The target is a DUF3024 domain-containing protein: MPDAQAASWKHLPAPKKRVKLPFDAIYTAEQYARLRQGRIPAEMEDKWFIYLDDGVLRFHRSWTGIWIYALRLDAVGDQWRAHDAWVNREADQYGCTDLETDRKLLARLVDGLLAAPRG

The starting nanobody, numbered sequentially along its chain, is: QVQLVESGGGLVQAGGSLRLSCTASGYTSGIDAMAWYRQAPGKERELVAAIASDGFTKYADSVKGRFTISRDNTKNTVSLQMDSLKPEDTAVYYCNAIRRGLRPEDDESFWGQGTQVTVSS

Modelled complex:
């Protein structure tokens, strides 16, 4: 399965209203490759389009393309640091206002990418 | 609630064409995408084609170039033009619609009852 790219699916630009989201993790090169693979929706029920571009892992709602989370990935030696995350706070695009809920969801989405078969 | 009603199924010879139609009724405001799925006997249901409200489309590889999905947002109708039909296209075809909520847990999905398409050799 090829890596997700900007052209793979519909995506909207970054929201004007966004806030910092606590997230800081270190990944191996193998884990980075899984994050770079991202996620392309295969079914109507698949909720997320996720792709890496310009050092930023970008989390969009499928079909609407609304950009919810961003997570920067920087090389640090042989490893990769995930940090400098933000979450959408445009109320007409995204209804969550609780940072802990967002941190948990972002973590769950990242875990899902790390667990995916290498395609 | 949203109700989806399919029409246009039937029996056709290989190489022929059919046009499926699906109309959404009820509270249809904010439907973000509509799709056709199909399920052949003994197989899993599969996505055939989907279309977003802004016209973005996706097709299964097996139908590209033969099937065309279209949408009339004012009538909340999605259609599937199926050309160059093959016996392998024989299946029950289901209309699907989704409405994205402001949070993922608020997403909604709606299904029709299905319409039979049979392609004879």
């Amino acid at each position: 399965m090829p890596d997700a790219q900007a052209a793979s699916w519909k995506h909207l630009p970054a929201p004007k209203k966004r806030v910092k989201l606590p997230f800081d993790a270190i990944y191996t090169a193998e884990q980075y490759a899984r994050l770079r693979q991202g996620r392309i929706p295969a079914e109507m029920e698949d909720k997320w389009f996720i792709y890496l571009d310009d050092g930023v892992l970008r989390f969009h709602r499928s079909w609407t393309g609304i950009w919810i989370y961003a997570l920067r990935l920087d090389a640090v030696g042989d490893q990769w640091r995930a940090h400098d995350a933000w979450v959408n706070r445009e109320a007409d695009q995204y209804g969550c206002t609780d940072l802990e809920t967002d941190r948990k969801l972002l973590a769950r989405l990242v875990d899902g990418l790390l667990a995916a078969p290498r395609g | 609630q949203v109700q989806l009603v399919e029409s246009g199924g039937g029996l056709v010879q290989a190489g022929g064409s059919l046009r499926l139609s699906c109309t959404a009724s009820g509270y249809t405001s904010g439907i973000d995408a509509m799709a056709w799925y199909r399920q052949a006997p003994g197989k899993e249901r599969e996505l055939v084609a989907a279309i977003a409200s802004d016209g973005f489309t996706k097709y299964a590889d097996s139908v590209k170039g033969r099937f065309t999905i279209s949408r009339d947002n004012t009538k909340n109708t999605v259609s599937l033009q199926m050309d160059s039909l093959k016996p392998e296209d024989t299946a029950v075809y289901y209309c699907n619609a989704i409405r994205r909520g402001l949070r993922p847990e608020d997403d909604e999905s709606f299904w029709g009852q299905g319409t039979q398409v049979t392609v004879s050799s």

Every structure and verdict on binding here is a prediction from a modeled interface, not a measurement.

What happens with the binder mutations Arg100→Glu/Pro104→Ser/Ser109→Lys? Arg100 hydrogen-bonds to the target backbone near Arg61, Pro104 rests on target Trp48 and Arg61, and Ser109 hydrogen-bonds to target Glu45. Predicted affinity rises, and this design becomes the parent. Glu100 forms a salt bridge with Arg61 and hydrogen-bonds to the target's Ser62–Thr64 backbone, Ser104 loses the proline's packing, and Lys109 lies against Glu45. Turning repulsion into attraction at Arg61 probably helps, though no mutation is isolated.

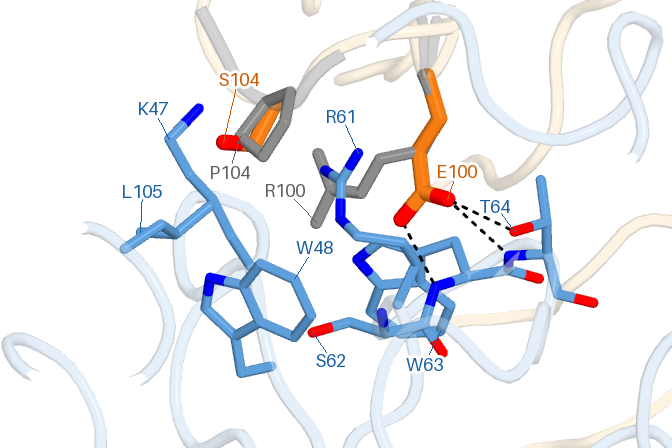
Arg100→Glu/Pro104→Ser near target Trp48 and Arg61, with old side chains gray, new ones orange and target residues blue. Each close-up shows one of several predicted models, with close polar atoms joined by dashes; only those that persist from model to model count as bonds in the text.

What about Ser53→Tyr/Ser104→Pro? Ser53 has no lasting contact, and Ser104 hydrogen-bonds through its backbone to target Lys47. The calculation favors this design, which becomes the new parent. Tyr53 finds no steady partner, while Pro104 keeps the bond and regains target Trp48 and Arg61, making its ring the likelier contributor.

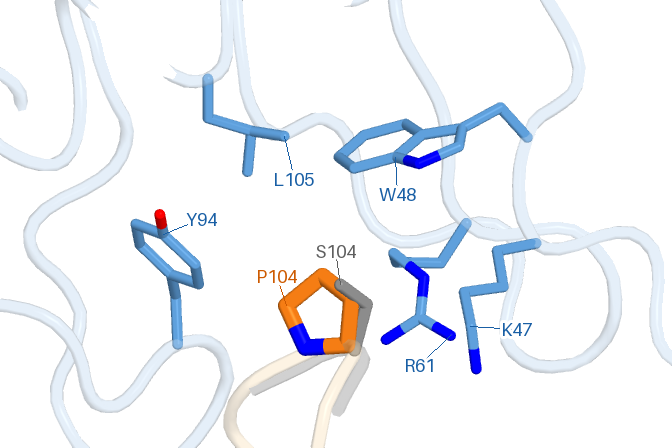
Ser104→Pro beside target Lys47, Trp48 and Arg61.

How does Lys58→Ser/Ile98→Leu/Glu100→Asp fare? Lys58 touches target Trp9 and Ala42, Ile98 meets target Met44, and Glu100 holds target Arg61–Thr64. Predicted affinity falls sharply. Ser58 loses Ala42, Leu98 switches to target Trp63, and Asp100 keeps the salt bridge without the hydrogen bonds. Aspartate may be too short to make both.

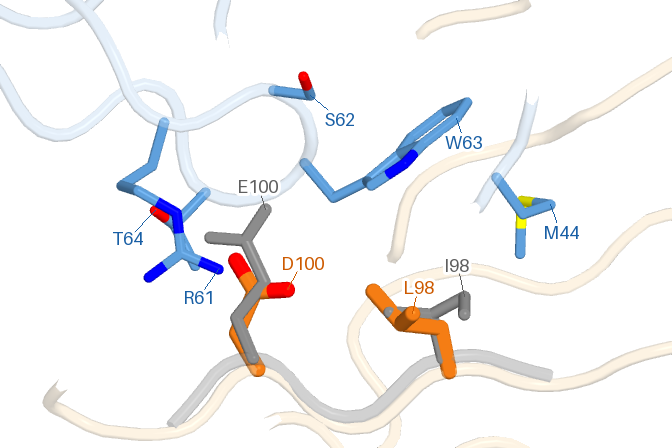
Glu100→Asp/Ile98→Leu with target Met44, Arg61 and Trp63.

What does Met34→Val/Phe56→Tyr/Leu102→Tyr do? Met34 grazes target Met44, Phe56 lies on target Trp9 and Lys10, and Leu102 touches target Asp92 and Gln93. The design is strongly disfavored by the calculation. Tyr102 loses Gln93, while the other two keep their partners, modest changes that hardly explain the drop.

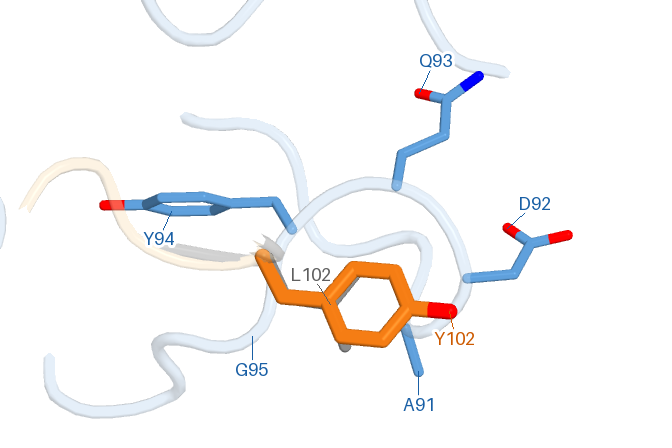
Leu102→Tyr beside target Asp92, Gln93 and Gly95.

And Phe56→Asn/Asp107→Tyr? Phe56 covers target Trp9 and Lys10, while Asp107 forms salt bridges with target Lys47 and Arg61. The pair is computed to be highly unfavorable. No reliable binding arrangement emerges, perhaps because a nonpolar contact and a complementary charge disappear together.

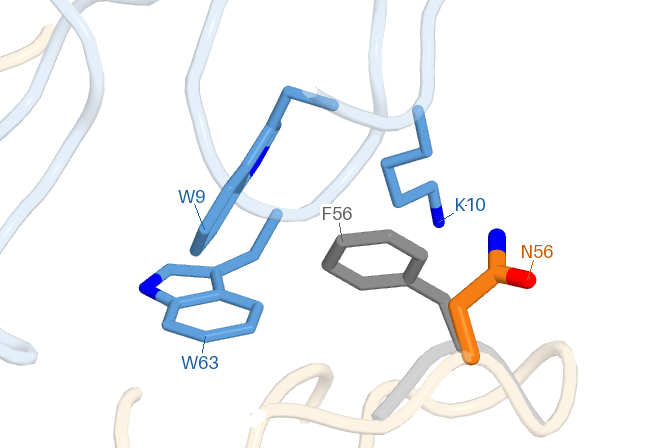
Phe56→Asn overlaid on the parent's pose, near target Trp9 and Lys10.

Where does Ala52→Tyr/Asn96→Met/Lys109→Asp lead? The old residues meet target Trp63, Met44 and Glu45, respectively, the last through a salt bridge. Predicted affinity falls steeply. Tyr52 adds target Trp9 and Lys10, but binder Ala50 and Phe56 each lose a contact. Met96 stays on Met44, and Asp109 scarcely reaches Glu45. Crowding and charge repulsion are both plausible.

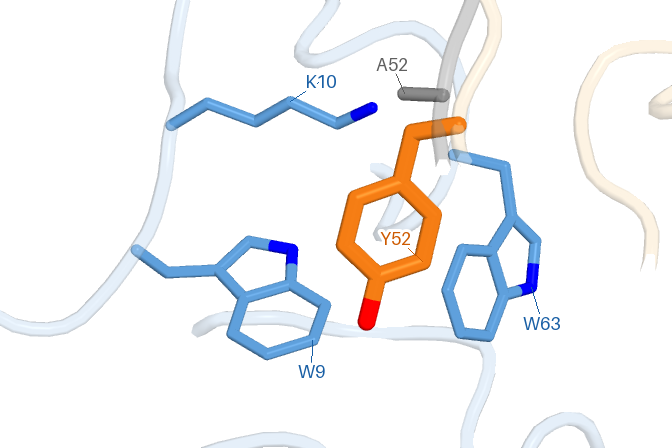
Ala52→Tyr among target Trp9, Lys10 and Trp63.

What if Glu100→Arg/Lys109→Ser restores two starting residues? Glu100 pairs with target Arg61, and Lys109 with target Glu45. The calculation heavily disfavors the reversal. Both salt bridges vanish, Arg100 sits near the like-charged Arg61, and the binder shifts, suggesting that charge matching matters at one or both sites.

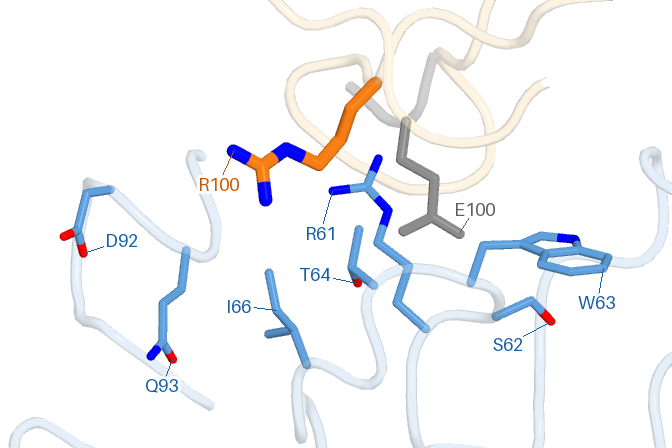
Glu100→Arg near target Arg61, Ser62, Trp63 and Thr64.

How about Ala52→Leu/Ile98→Pro? Ala52 touches target Trp63, and Ile98 target Met44. This is computed to be very unfavorable. Leu52 adds target Trp9 and Pro98 adds Trp63, but binder Tyr37 and Asp54 lose their polar links to target Glu43 and Lys10. Extra bulk or a constrained backbone may alter how the binder sits.

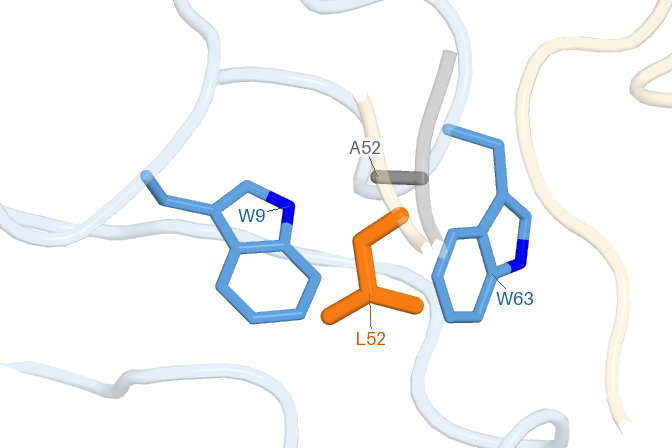
Ala52→Leu near target Trp9 and Trp63, with the parent overlaid on the new pose.

Which way does Phe56→His/Ile98→Met go? Phe56 contacts target Trp9 and Lys10, and Ile98 target Met44. Predicted affinity falls a long way. Met98 retains Met44, but His56 loses Trp9, possibly because a smaller, more polar ring suits tryptophan less well.

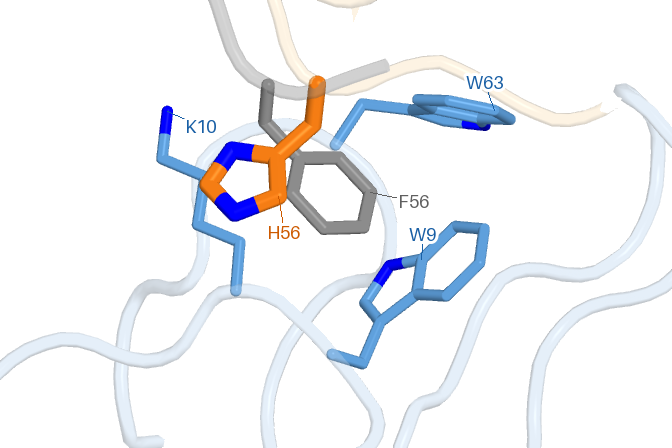
Phe56→His beside target Trp9, Lys10 and Trp63.

What would you expect from Phe56→Met/Lys109→Leu? These replace the ring on target Trp9 and Lys10 and the charge paired with target Glu45. Predicted affinity is essentially unchanged, and the parent stays. Met56 keeps both partners and adds target Trp63, while Leu109 lies against target Met44 and Glu45. Added nonpolar contact may offset the lost salt bridge.

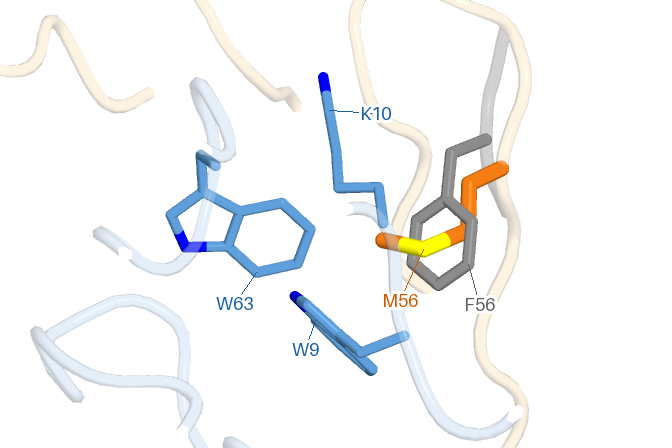
Phe56→Met beside target Trp9, Lys10 and Trp63.

What comes of Asn96→Ser/Pro104→Ser? Asn96 touches target Met44, and Pro104 sits against target Trp48 and Arg61. The design is disfavored by the calculation. Ser96 only brushes Met44, and Ser104 keeps just the backbone bond to target Lys47, so thinner packing is the likely cost.

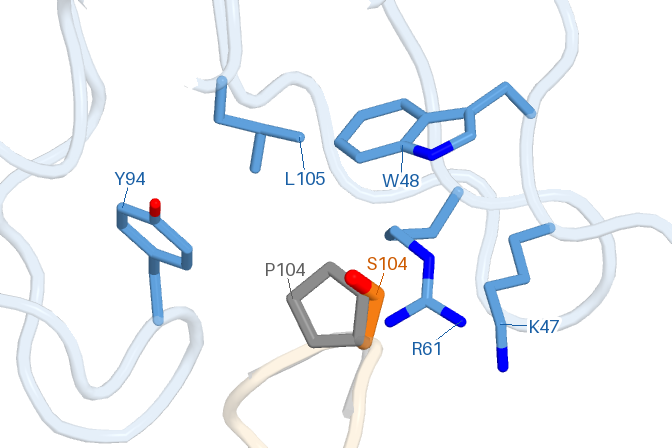
Pro104→Ser near target Lys47, Trp48 and Arg61.

How does Met34→Ala/Phe56→Asn/Pro104→Ala compare? Met34 skims target Met44, Phe56 covers target Trp9 and Lys10, and Pro104 meets target Lys47, Trp48 and Arg61. Predicted affinity falls far below the parent's. The binder docks differently, with Ala34 out of contact, Asn56 grazing target Gly95 and Ala104 at target Glu45 and Asp46. Removing both rings may unseat it.

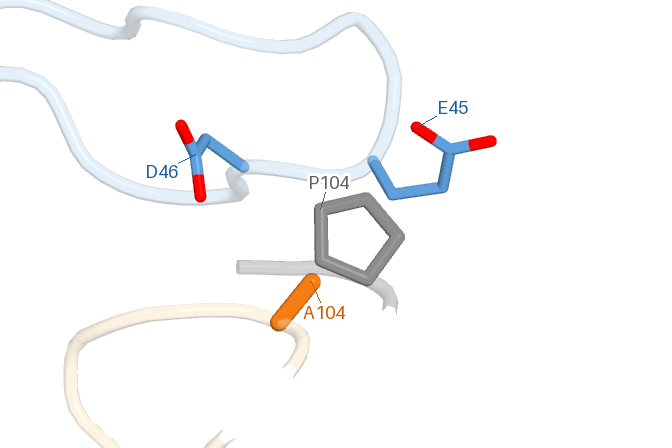
Pro104→Ala near target Glu45 and Asp46, with the parent overlaid on the new pose.

And Ala33→Thr/Lys58→Val/Pro104→Ile? Ala33 touches target Trp63, Lys58 target Trp9 and Ala42, and Pro104 target Trp48 and Arg61. The calculation strongly disfavors the combination. It yields no dependable complex, so a poor fit of these branched side chains is only a guess.

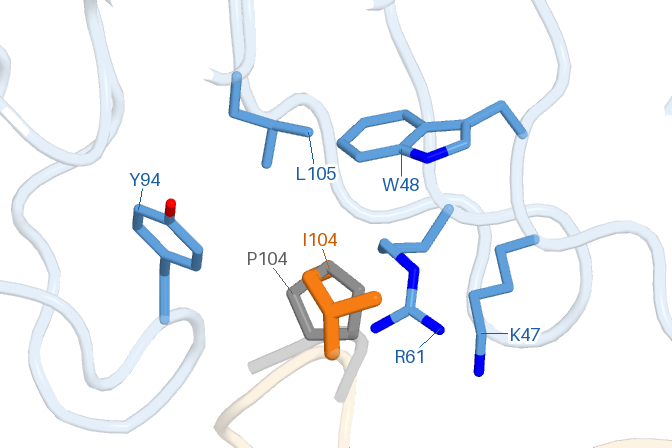
Pro104→Ile with target Lys47, Trp48 and Arg61.

What follows from Ala35→Trp/Leu102→His/Arg103→Met? Ala35 meets target Met44, Leu102 target Asp92 and Gln93, and Arg103 target Gly95 and Cys96. The result is computed to be markedly unfavorable. His102 and Met103 both reach target Tyr94, and Trp35 spreads over target Glu43, Met44 and Trp63. Binder Tyr37, however, loses its Glu43 bond and Met44 packing, so the tryptophan probably displaces it.

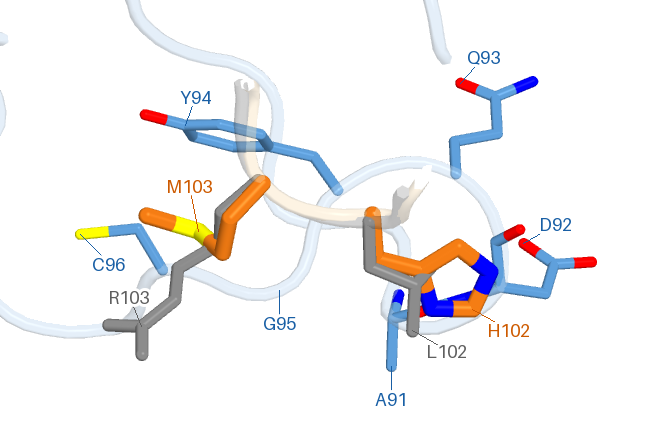
Leu102→His/Arg103→Met along target Ala91–Cys96.

What does Ala33→Leu/Gly101→His/Leu102→Met bring? Ala33 rests on target Trp63, Gly101 grazes target Arg61, and Leu102 touches target Asp92 and Gln93. Predicted affinity falls greatly. The binder cannot be placed with confidence, perhaps because position 33 or 101 lacks room for more bulk.

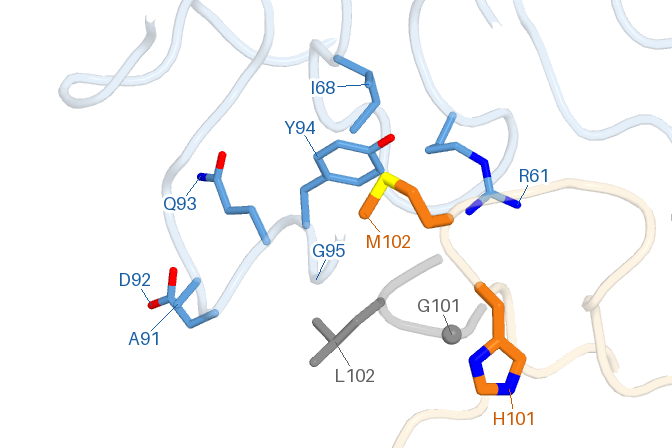
Leu102→Met/Gly101→His overlaid on the parent's pose, near target Arg61, Asp92 and Gln93.

How about Asp32→Leu/Arg103→Gln? Asp32 lies against target Thr64, and Arg103 against target Gly95 and Cys96. The pair is heavily disfavored by the calculation. Leu32 adds target Arg61, and Gln103 hydrogen-bonds to target Tyr69, Tyr94 and Asp102. Yet binder Glu100 loses its bonds to the target's Ser62 and Trp63 backbone, and binder Asn96 leaves target Met44, losses that may outweigh the gains.

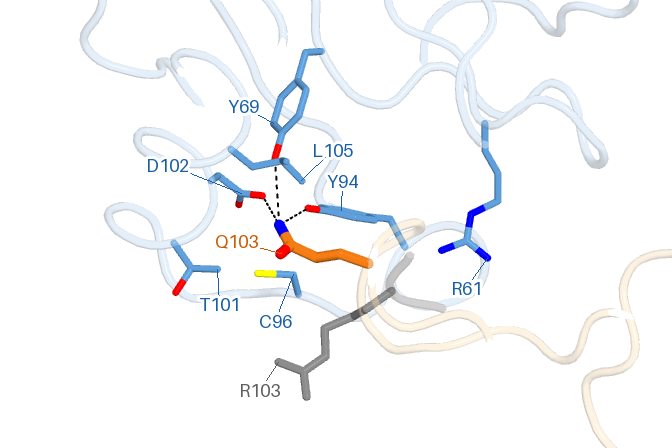
Arg103→Gln among target Tyr69, Tyr94, Cys96 and Asp102.

What happens with Ala33→Phe/Leu102→Asn/Asp107→Gln? Ala33 contacts target Trp63, Leu102 target Asp92 and Gln93, and Asp107 target Lys47 and Arg61. There is a large fall in predicted affinity. No trustworthy arrangement is found, though crowding at Trp63 and the missing negative charge are reasonable suspects.

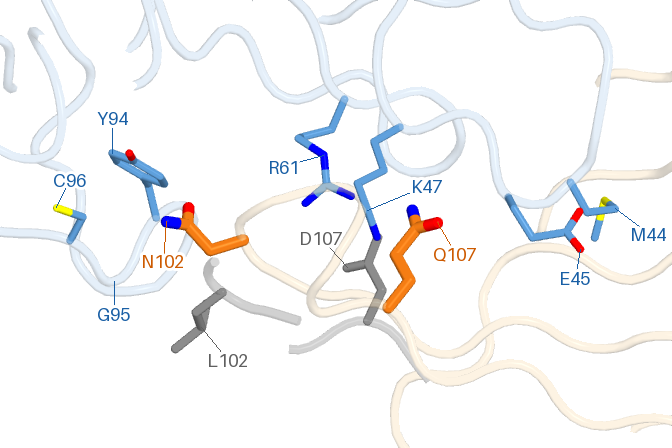
Leu102→Asn/Asp107→Gln overlaid on the parent's pose, near target Lys47, Arg61 and Gly95.

Where does Ser29→Phe/Glu100→Arg/Lys109→Phe land? Ser29 has no stable partner, while Glu100 and Lys109 pair with target Arg61 and Glu45. It is computed to be far less favorable than the parent. Phe29 stays unengaged, and Phe109 covers target Met44 and Glu45. Arg100 hydrogen-bonds to the target backbone, but that probably cannot repay its repulsion from Arg61.

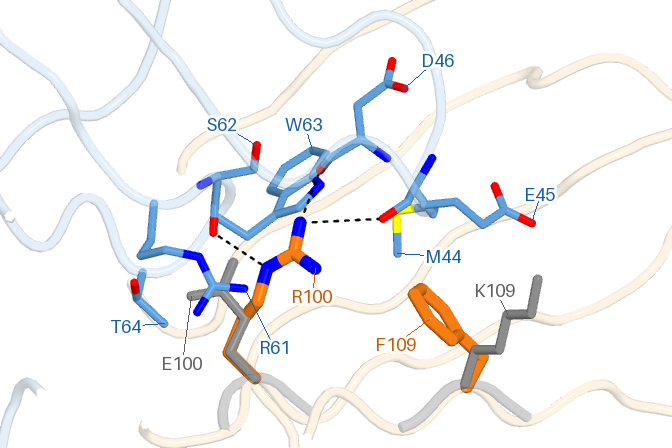
Glu100→Arg/Lys109→Phe near target Met44, Glu45 and Arg61.

What about Ala33→Met/Glu100→Asp? Ala33 touches target Trp63, within the Arg61–Thr64 stretch that binder Glu100 holds. The calculation strongly disfavors this design. No convincing complex forms in the model, as with every other enlargement of Ala33, although the shorter acid may contribute too.

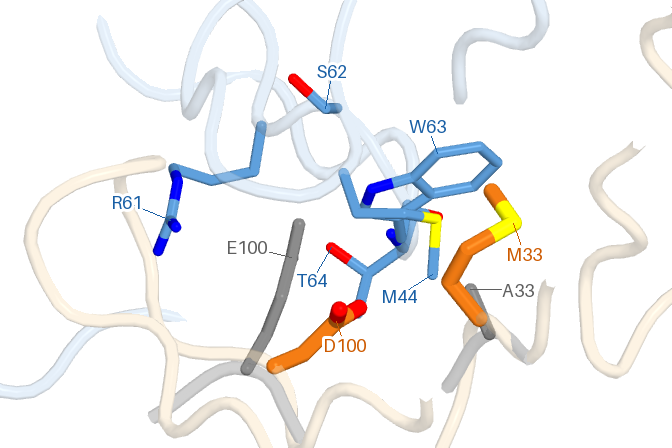
Glu100→Asp/Ala33→Met overlaid on the parent's pose, near target Arg61, Trp63 and Thr64.

The best design overall is the second, which carries Ser53→Tyr/Arg100→Glu/Ser109→Lys and has much higher predicted affinity than the start: QVQLVESGGGLVQAGGSLRLSCTASGYTSGIDAMAWYRQAPGKERELVAAIAYDGFTKYADSVKGRFTISRDNTKNTVSLQMDSLKPEDTAVYYCNAIREGLRPEDDEKFWGQGTQVTVSS

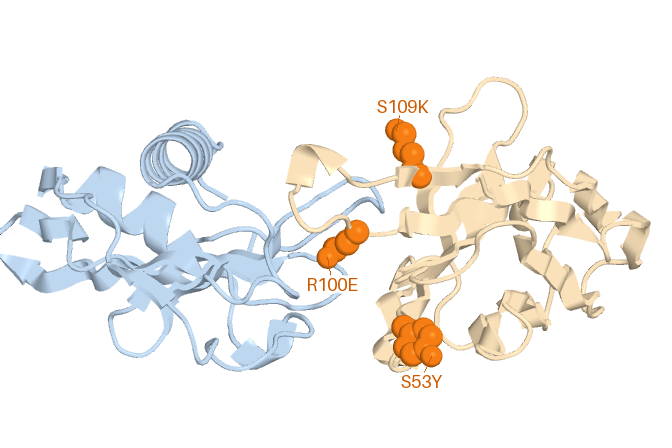
The final complex, with the target pale blue, the binder pale orange and side chains that differ from the start as orange spheres.

So what does this target want? The predictions favor acidic binder residues facing its Arg61 and Lys47: Asp107 pairs with both, and Glu100 reaches Arg61 and the adjoining backbone. They favor Pro104 against target Trp48, and retain Leu102 and Arg103 along target Asp92–Cys96. Binder position 56 appears to need a nonpolar side chain on target Trp9 and Lys10, with Phe56 plus Lys109 faring about as well as Met56 plus Leu109.

Around target Met44 and Trp63, the favored binder keeps small alanines at 33, 35, 50 and 52, alongside Tyr37, Asn96 and Ile98. Because mutations always come in groups, single-position lessons remain inferences. Still, the predictions argue against enlarging positions 33, 35 or 52, putting arginine or aspartate at 100, making 56 polar, neutralizing 107, or gaining new contacts at the expense of established hydrogen bonds.